User: Which surface of this bacterial nuclear transport factor 2 family protein does the minibinder cover?

Target: MGRNGAHLEGVCRGARSVSFYDLLQRLVDAWHAGDAGGAAALFAQDAVYREPGREPLRGRAAIRDFMREFFANGSAVRVVVGDVLVDGETAFVAFTFAMRGEGGAPRQTMEMGALVRFGEGYITEWREYRG

Starting binder: DEEIEKAFEEFLDSDDDDEEERKRLMKEFLKAIEEFVEENGLDSKSIRQLLYYLEVAEDDDDWDIFRKLVKFAKKQIKKALKKQQ

Computed backbone of the complex, before any changes:
């Protein structure tokens, strides 16, 4: 048996293999499907979701209920991801969010951003900004 | 170029517990970044979005978020400056 200073670090990295890019892709897929439960499942149990000008949503259940109501009132959602900047467990995402307006109004498109905290395979904080 | 990087580092190294001083620092630094971007013609969607969100964070008095956005803005501004050379 050779002298090897290796320890269990490699195994620990394997256990943390979910990247922010994987989380983001799953979130976008769930939004495109109108799947509030699937989207909320990507958030930690005690995650905080913050929109400008509103009280923060605290906890996975509150986030799910918010998204469920959002999808119940809108047409199909389309998200196009732009720049993604990641530093440790913090990310900034630029994206375009589009949906049809209520009552047959034209498609509304918003350029948005999010400052995201994440860890252990979950989003822990999502702070949304709108342009 | 070297002066803007030093300005970013000085802001990010500063940390003040006084909320009124934090408000002043955010306002002053945001204005400096906006002027630098305009003077250098930095035309990037990510820079425009980050400047907008810095303004929103300053309006919301959100020191922690403002500082994180400054780090991202620094990265995108450096990238844009290299493209001009």
């Amino acid at each position: 048996m050779g002298r090897n200073g290796a320890h269990l670090e490699g195994v620990c990295r394997g256990a943390r293999s979910v990247s922010f890019y994987d989380l983001l892709q799953r979130l976008v897929d769930a939004w495109h499907a109108g799947d509030a439960g699937g989207a909320a499942a990507l958030f930690a149990q005690d995650a905080v979701y913050r929109e400008p000008g509103r009280e923060p949503l605290r906890g996975r259940a509150a986030i799910r209920d918010f998204m469920r109501e959002f999808f119940a009132n809108g047409s199909a959602v389309r998200v196009v991801v732009g720049d993604v900047l990641v530093d440790g467990e913090t990310a900034f995402v630029a994206f375009t969010f589009a949906m049809r307006g209520e009552g047959g109004a034209p498609r509304q498109t918003m350029e948005m951003g999010a400052l995201v905290r994440f860890g252990e395979g979950y989003i822990t904080e999502w702070r949304e900004y709108r342009g | 170029d070297e002066e803007i990087e030093k300005a970013f580092e000085e802001f990010l190294d500063s940390d003040d517990d006084d909320e009124e001083e934090r408000k002043r620092l955010m306002k002053e630094f945001l204005k400096a970044i906006e002027e630098f971007v305009e003077e250098n013609g930095l035309d990037s969607k990510s820079i425009r979005q980050l400047l907008y969100y810095l303004e929103v964070a300053e309006d919301d008095d959100d020191w922690d978020i403002f500082r994180k956005l400054v780090k991202f803005a620094k990265k995108q501004i450096k990238k844009a400056l290299k493209k001009q050379q």

Model: It covers a sheet where the target's Leu85, Phe92, Leu115 and Tyr129 form a largely hydrophobic patch, bordered by charged residues such as Asp83, Asp87, Arg117 and Arg127. The binder lays helices 3 and 4 across it. All structures and outcomes here are computed, not measured, and real binding may differ.

User: Could F72Y give the binder a tighter hold?

Model: No, the predicted hold is far looser. The binder's Phe72, in helix 4, nestles among the target's Leu85, Asp87, Thr90, Ala91, Phe92 and Leu115. With tyrosine, the binder has no reliable placement. The added hydroxyl may lack room in this snug site.

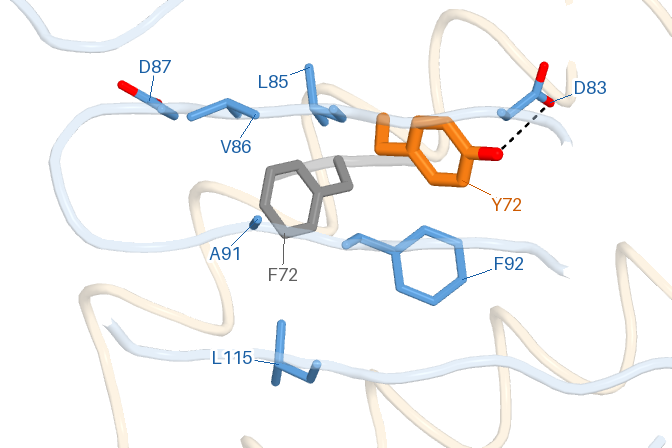
F72Y near the target's Leu85, Phe92 and Leu115, with old side chains gray, new ones orange and target residues blue. Throughout, dashed lines are the polar contacts of just the one model drawn; the discussion ignores those that don't recur across predictions.

User: Does L50R+V56I+I65Y improve on the parent sequence, the best design so far?

Model: No, predicted binding declines sharply. The binder's Leu50, Val56 and Ile65 touch the target's Phe92, Tyr129 and Leu115, respectively. Adding charge and bulk to these hydrophobic contacts leaves no dependable complex, though no single swap can be blamed from this variant.

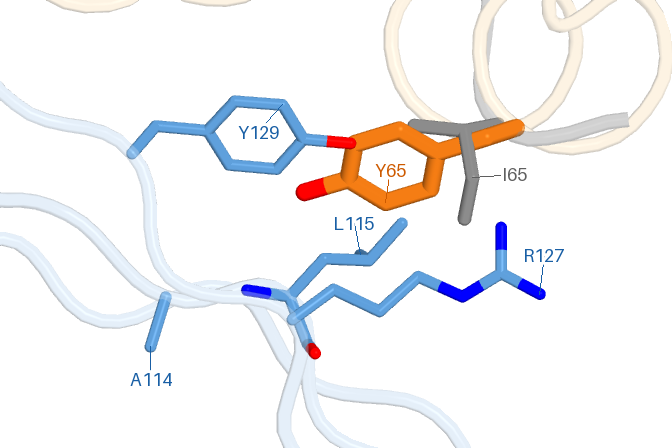
I65Y overlaid on the parent's pose, near the target's Leu115, Arg127 and Tyr129.

User: If E2D were the only difference, would binding stay the same?

Model: No, it is predicted to increase. Neither glutamate nor the shorter aspartate makes a lasting target contact from helix 1, so contacts do not explain the gain. E2D enters the parent sequence.

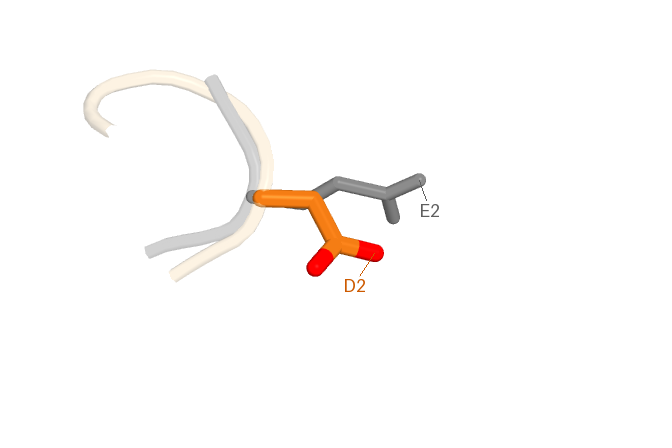
E2D, with no target residue close enough to draw.

User: Verdict on A57V?

Model: Detrimental, as modelled. The binder's Ala57, in helix 3, has no stable contact, while valine just grazes the target's Tyr129. Valine's branched side chain suits helices less well, which may outweigh that touch.

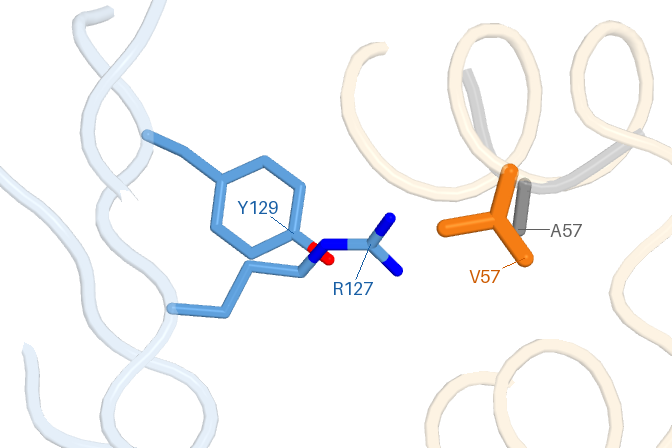
A57V near the target's Arg127 and Tyr129.

User: Could S46Y tighten the hold?

Model: No, a much looser hold is expected. The binder's Ser46, in helix 3, brushes the target's Asp83. With tyrosine the docking becomes uncertain, perhaps because a large ring cannot fit there.

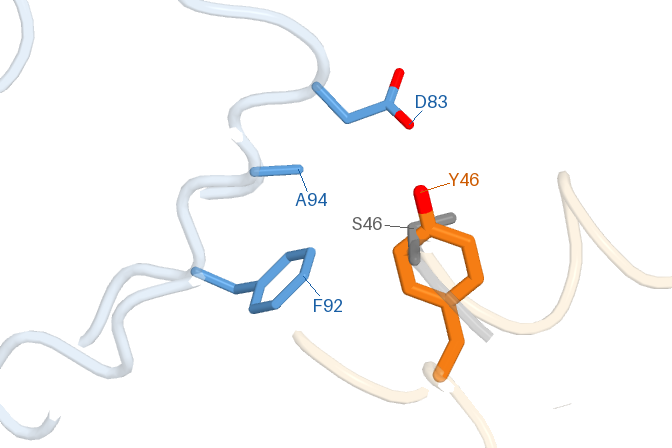
S46Y overlaid on the parent's pose, near the target's Asp83, Phe92 and Ala94.

User: Does A57V+F72I bind better than the parent sequence?

Model: No, computed binding falls steeply. The binder's Phe72 lies against the target's Leu85, Val86, Asp87, Ala91 and Phe92, and the variant finds no convincing position. Since A57V alone costs less, losing the broad, flat ring probably adds to the damage.

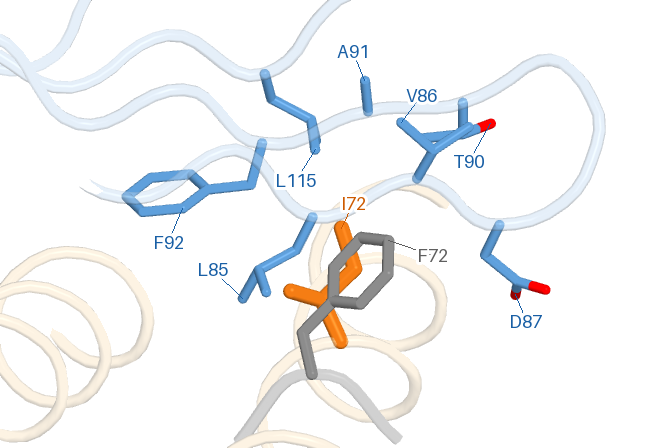
F72I among the target's Leu85, Ala91 and Phe92.

User: Would Q49L+L50H+K79T leave binding unchanged?

Model: No, it is expected to decrease. The binder's Gln49 hydrogen-bonds to the backbone of the target's Met112, whereas leucine leans on the target's Ala94. His50 keeps the binder's contact with the target's Phe92, but Thr79 loses lysine's salt bridge to the target's Asp83. The lost polar links are plausible causes, though neither is isolated.

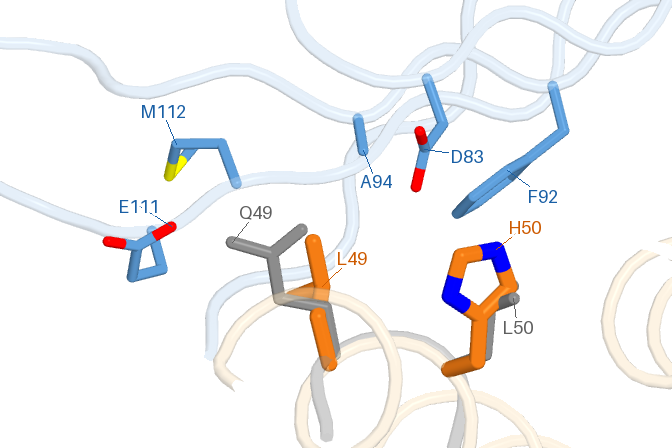
Q49L+L50H near the target's Phe92, Ala94 and Met112.

User: Verdict on L50M+Y52F?

Model: Strongly detrimental in the prediction. In helix 3, the binder's Leu50 meets the target's Phe92, while its Tyr52 has no persistent contact in this parent. Both swaps are chemically mild, yet no trustworthy complex emerges, and the contacts do not say why.

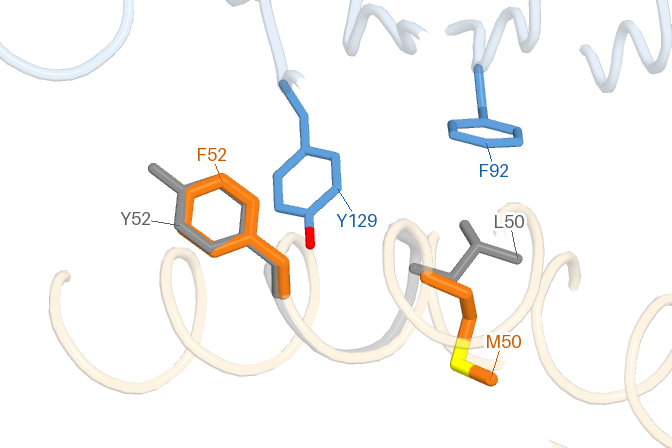
L50M+Y52F overlaid on the parent's pose, near the target's Phe92 and Tyr129.

User: Could Q49V+Y53W+F72M strengthen the grip?

Model: No, the modelled grip is far weaker. The binder's Tyr53 rests against the target's Phe92 and Tyr129 and hydrogen-bonds to the backbone of Gly113 and Tyr129. Tryptophan lacks its hydroxyl, valine cannot make Gln49's side-chain hydrogen bonds, and methionine replaces Phe72's ring. Any of these could explain why the binder no longer settles in place.

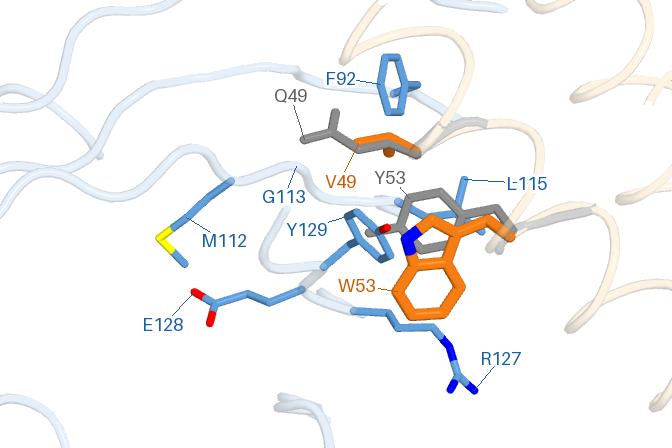
Q49V+Y53W overlaid on the parent's pose, near the target's Phe92, Met112, Gly113 and Tyr129.

User: Is K68A+F72I an improvement on the parent sequence?

Model: No, predicted binding drops heavily. In helix 4, the binder's Lys68 touches the target's Thr90, near where Phe72 sits. Shrinking both may remove too much packing, and the variant has no well-defined binding position.

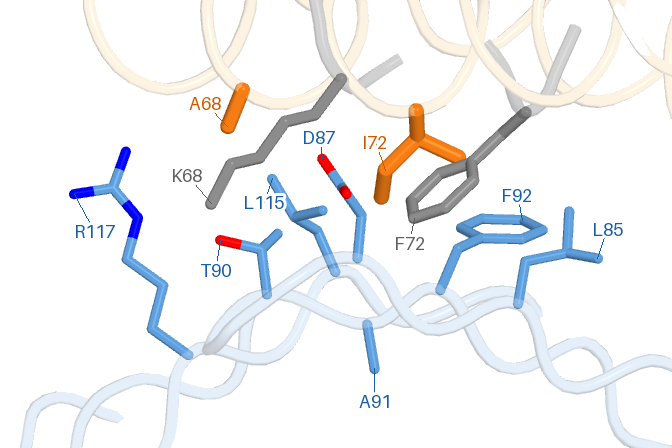
K68A+F72I near the target's Thr90, Phe92 and Leu115.

User: With L50R as the only change, would binding hold steady?

Model: No, a large decrease is predicted. The binder's Leu50 contact with the target's Phe92 gives way to an unresolved interface, probably because a long, charged side chain is costly to bury there. This swap could by itself account for the L50R+V56I+I65Y result.

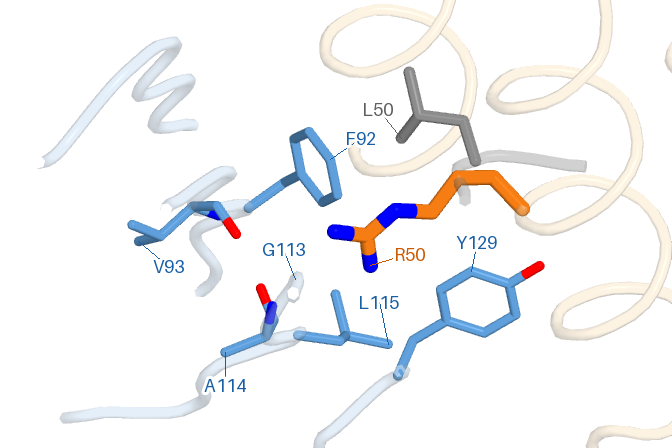
L50R overlaid on the parent's pose, near the target's Phe92, Leu115 and Tyr129.

User: Verdict on L69E+Q76G?

Model: Very detrimental, as computed. The binder's Leu69 contacts the target's Leu115, and its Gln76 touches the target's Leu85 and hydrogen-bonds to Asp83. The variant cannot be placed with confidence. Glutamate brings charge to a greasy spot, while glycine removes a side chain and may loosen helix 4.

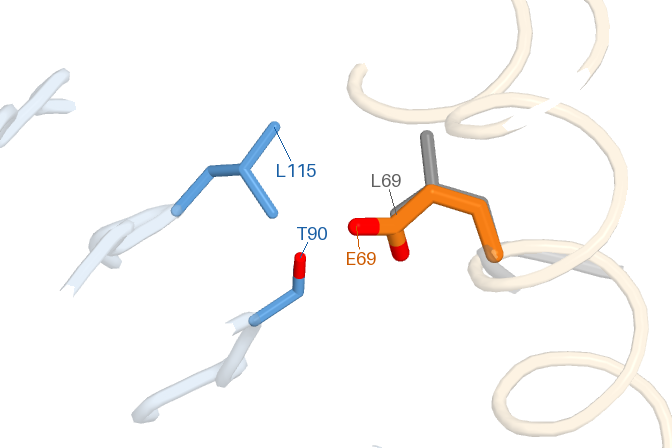
L69E overlaid on the parent's pose, near the target's Thr90 and Leu115.

User: Could L50H+K68R give a firmer hold?

Model: Yes, a firmer hold is predicted. The binder's His50 still meets the target's Phe92. Its Arg68 trades lysine's contact with the target's Thr90 for contacts with Leu115 and Arg117 and a salt bridge to Glu125. That bridge may outweigh the nearby positive charge of Arg117, though the swaps are not separated. Both join the parent sequence.

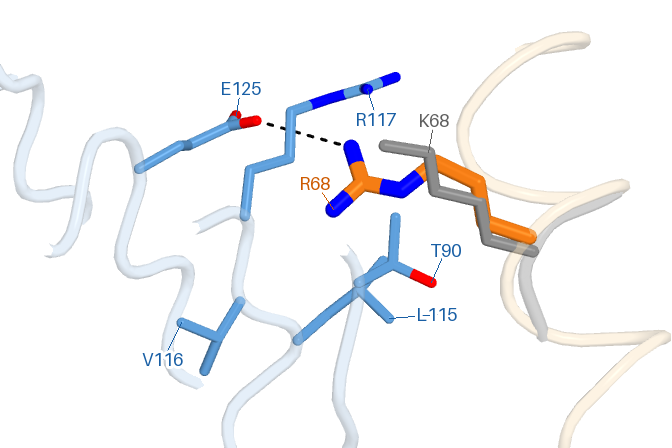
K68R near the target's Leu115, Arg117 and Glu125.

User: Does Y52K+F72I improve binding over the new parent?

Model: No, modelled binding declines greatly. The binder's Tyr52 skims the target's Arg130, which lysine might repel, and Phe72 again fills the site around the target's Leu85 and Phe92. No credible arrangement remains. Every variant containing F72I fares this way, although it never appears alone.

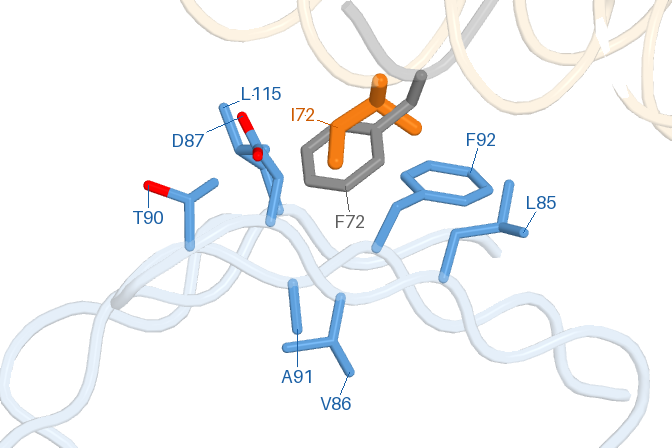
F72I among the target's Leu85, Phe92 and Leu115.

User: Would binding be the same with H50L+D62E+I65V?

Model: No, it is expected to increase greatly. The binder's restored Leu50 reaches the target's Leu85 as well as Phe92. Its loop residue Glu62 loses aspartate's faint touch on the target's Arg127, while Val65 keeps Arg127 but lets go of Leu115.

Elsewhere, the binder's Ser46 now rests against the target's Asp83 and Leu85, and its Tyr52 against Gly131. Lost are the hydrogen bonds from the binder's Ser46 and Gln49, and its Lys45 salt bridge to the target's Glu111. The binder may be reseating for closer packing, but no one swap can take the credit. All three carry forward.

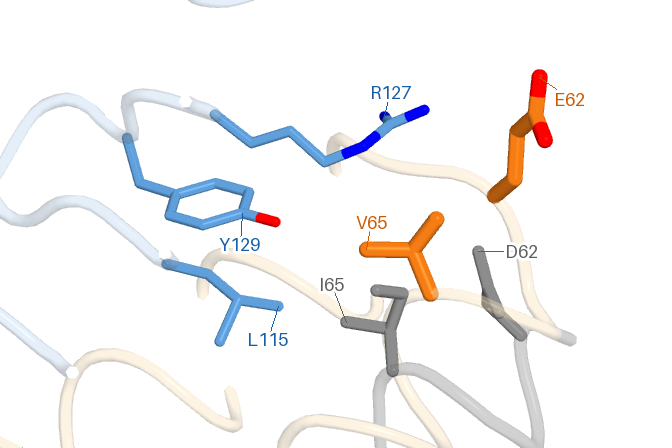
D62E+I65V near the target's Leu115, Arg127 and Tyr129.

User: Verdict on E58A?

Model: Detrimental, by prediction. Neither side chain keeps a target contact from this helix 3 position, so the effect seems indirect. The binder's Lys45 regains its salt bridge, Tyr53 bonds to the backbone of the target's Gly131, and Val56 meets the target's Tyr129. However, the binder's Ser46 slips off the target's Asp83 and Leu85, and Leu50 also leaves Leu85, which may matter more.

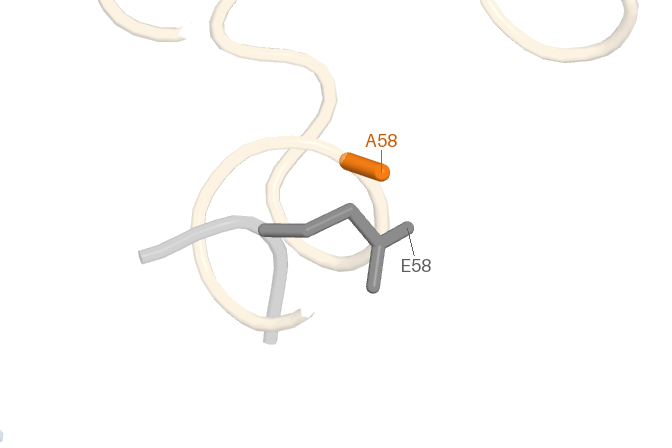
E58A, with no target residue near enough to draw.

User: Which design comes out best overall?

Model: The one carrying E2D+D62E+I65V+K68R, with Leu50 restored. It is predicted to bind far better than the start, with a confidently modelled interface.

Final binder: DDEIEKAFEEFLDSDDDDEEERKRLMKEFLKAIEEFVEENGLDSKSIRQLLYYLEVAEDDDEWDVFRRLVKFAKKQIKKALKKQQ

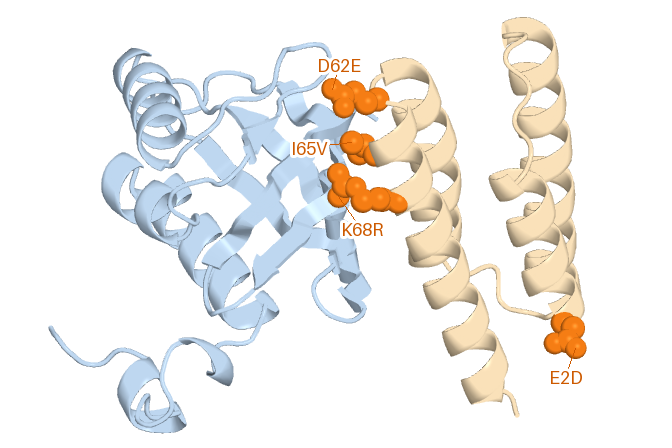
The final complex, with the target pale blue, the binder pale orange and side chains that differ from the start as orange spheres.

User: What does this target want from a binder?

Model: The predictions favor a close-fitting hydrophobic core. The binder's Phe72 and Leu50 cover the target's Leu85 and Phe92, and its Leu69 meets Phe92 and Leu115. Histidine is tolerated at binder position 50, but the best design has leucine. The binder's Tyr53 supplies both a ring against the target's Phe92 and Tyr129 and hydrogen bonds to the backbone of Met112 and Gly113.

Around that core, they favor complementary charges. The binder's Asp60 and Asp61 pair with the target's Arg50, Asp61 also with Arg127, Arg68 with Glu125, and Lys75 and Lys79 with Asp87. Small side chains suit binder positions 46 and 57, and the best design has valine at 65.

They disfavor tyrosine at binder positions 46 and 72, arginine at 50, valine at 57 and alanine at 58. Other replacements for the binder's Phe72, Tyr53 or Leu69 also look risky, though that evidence comes only from combined swaps.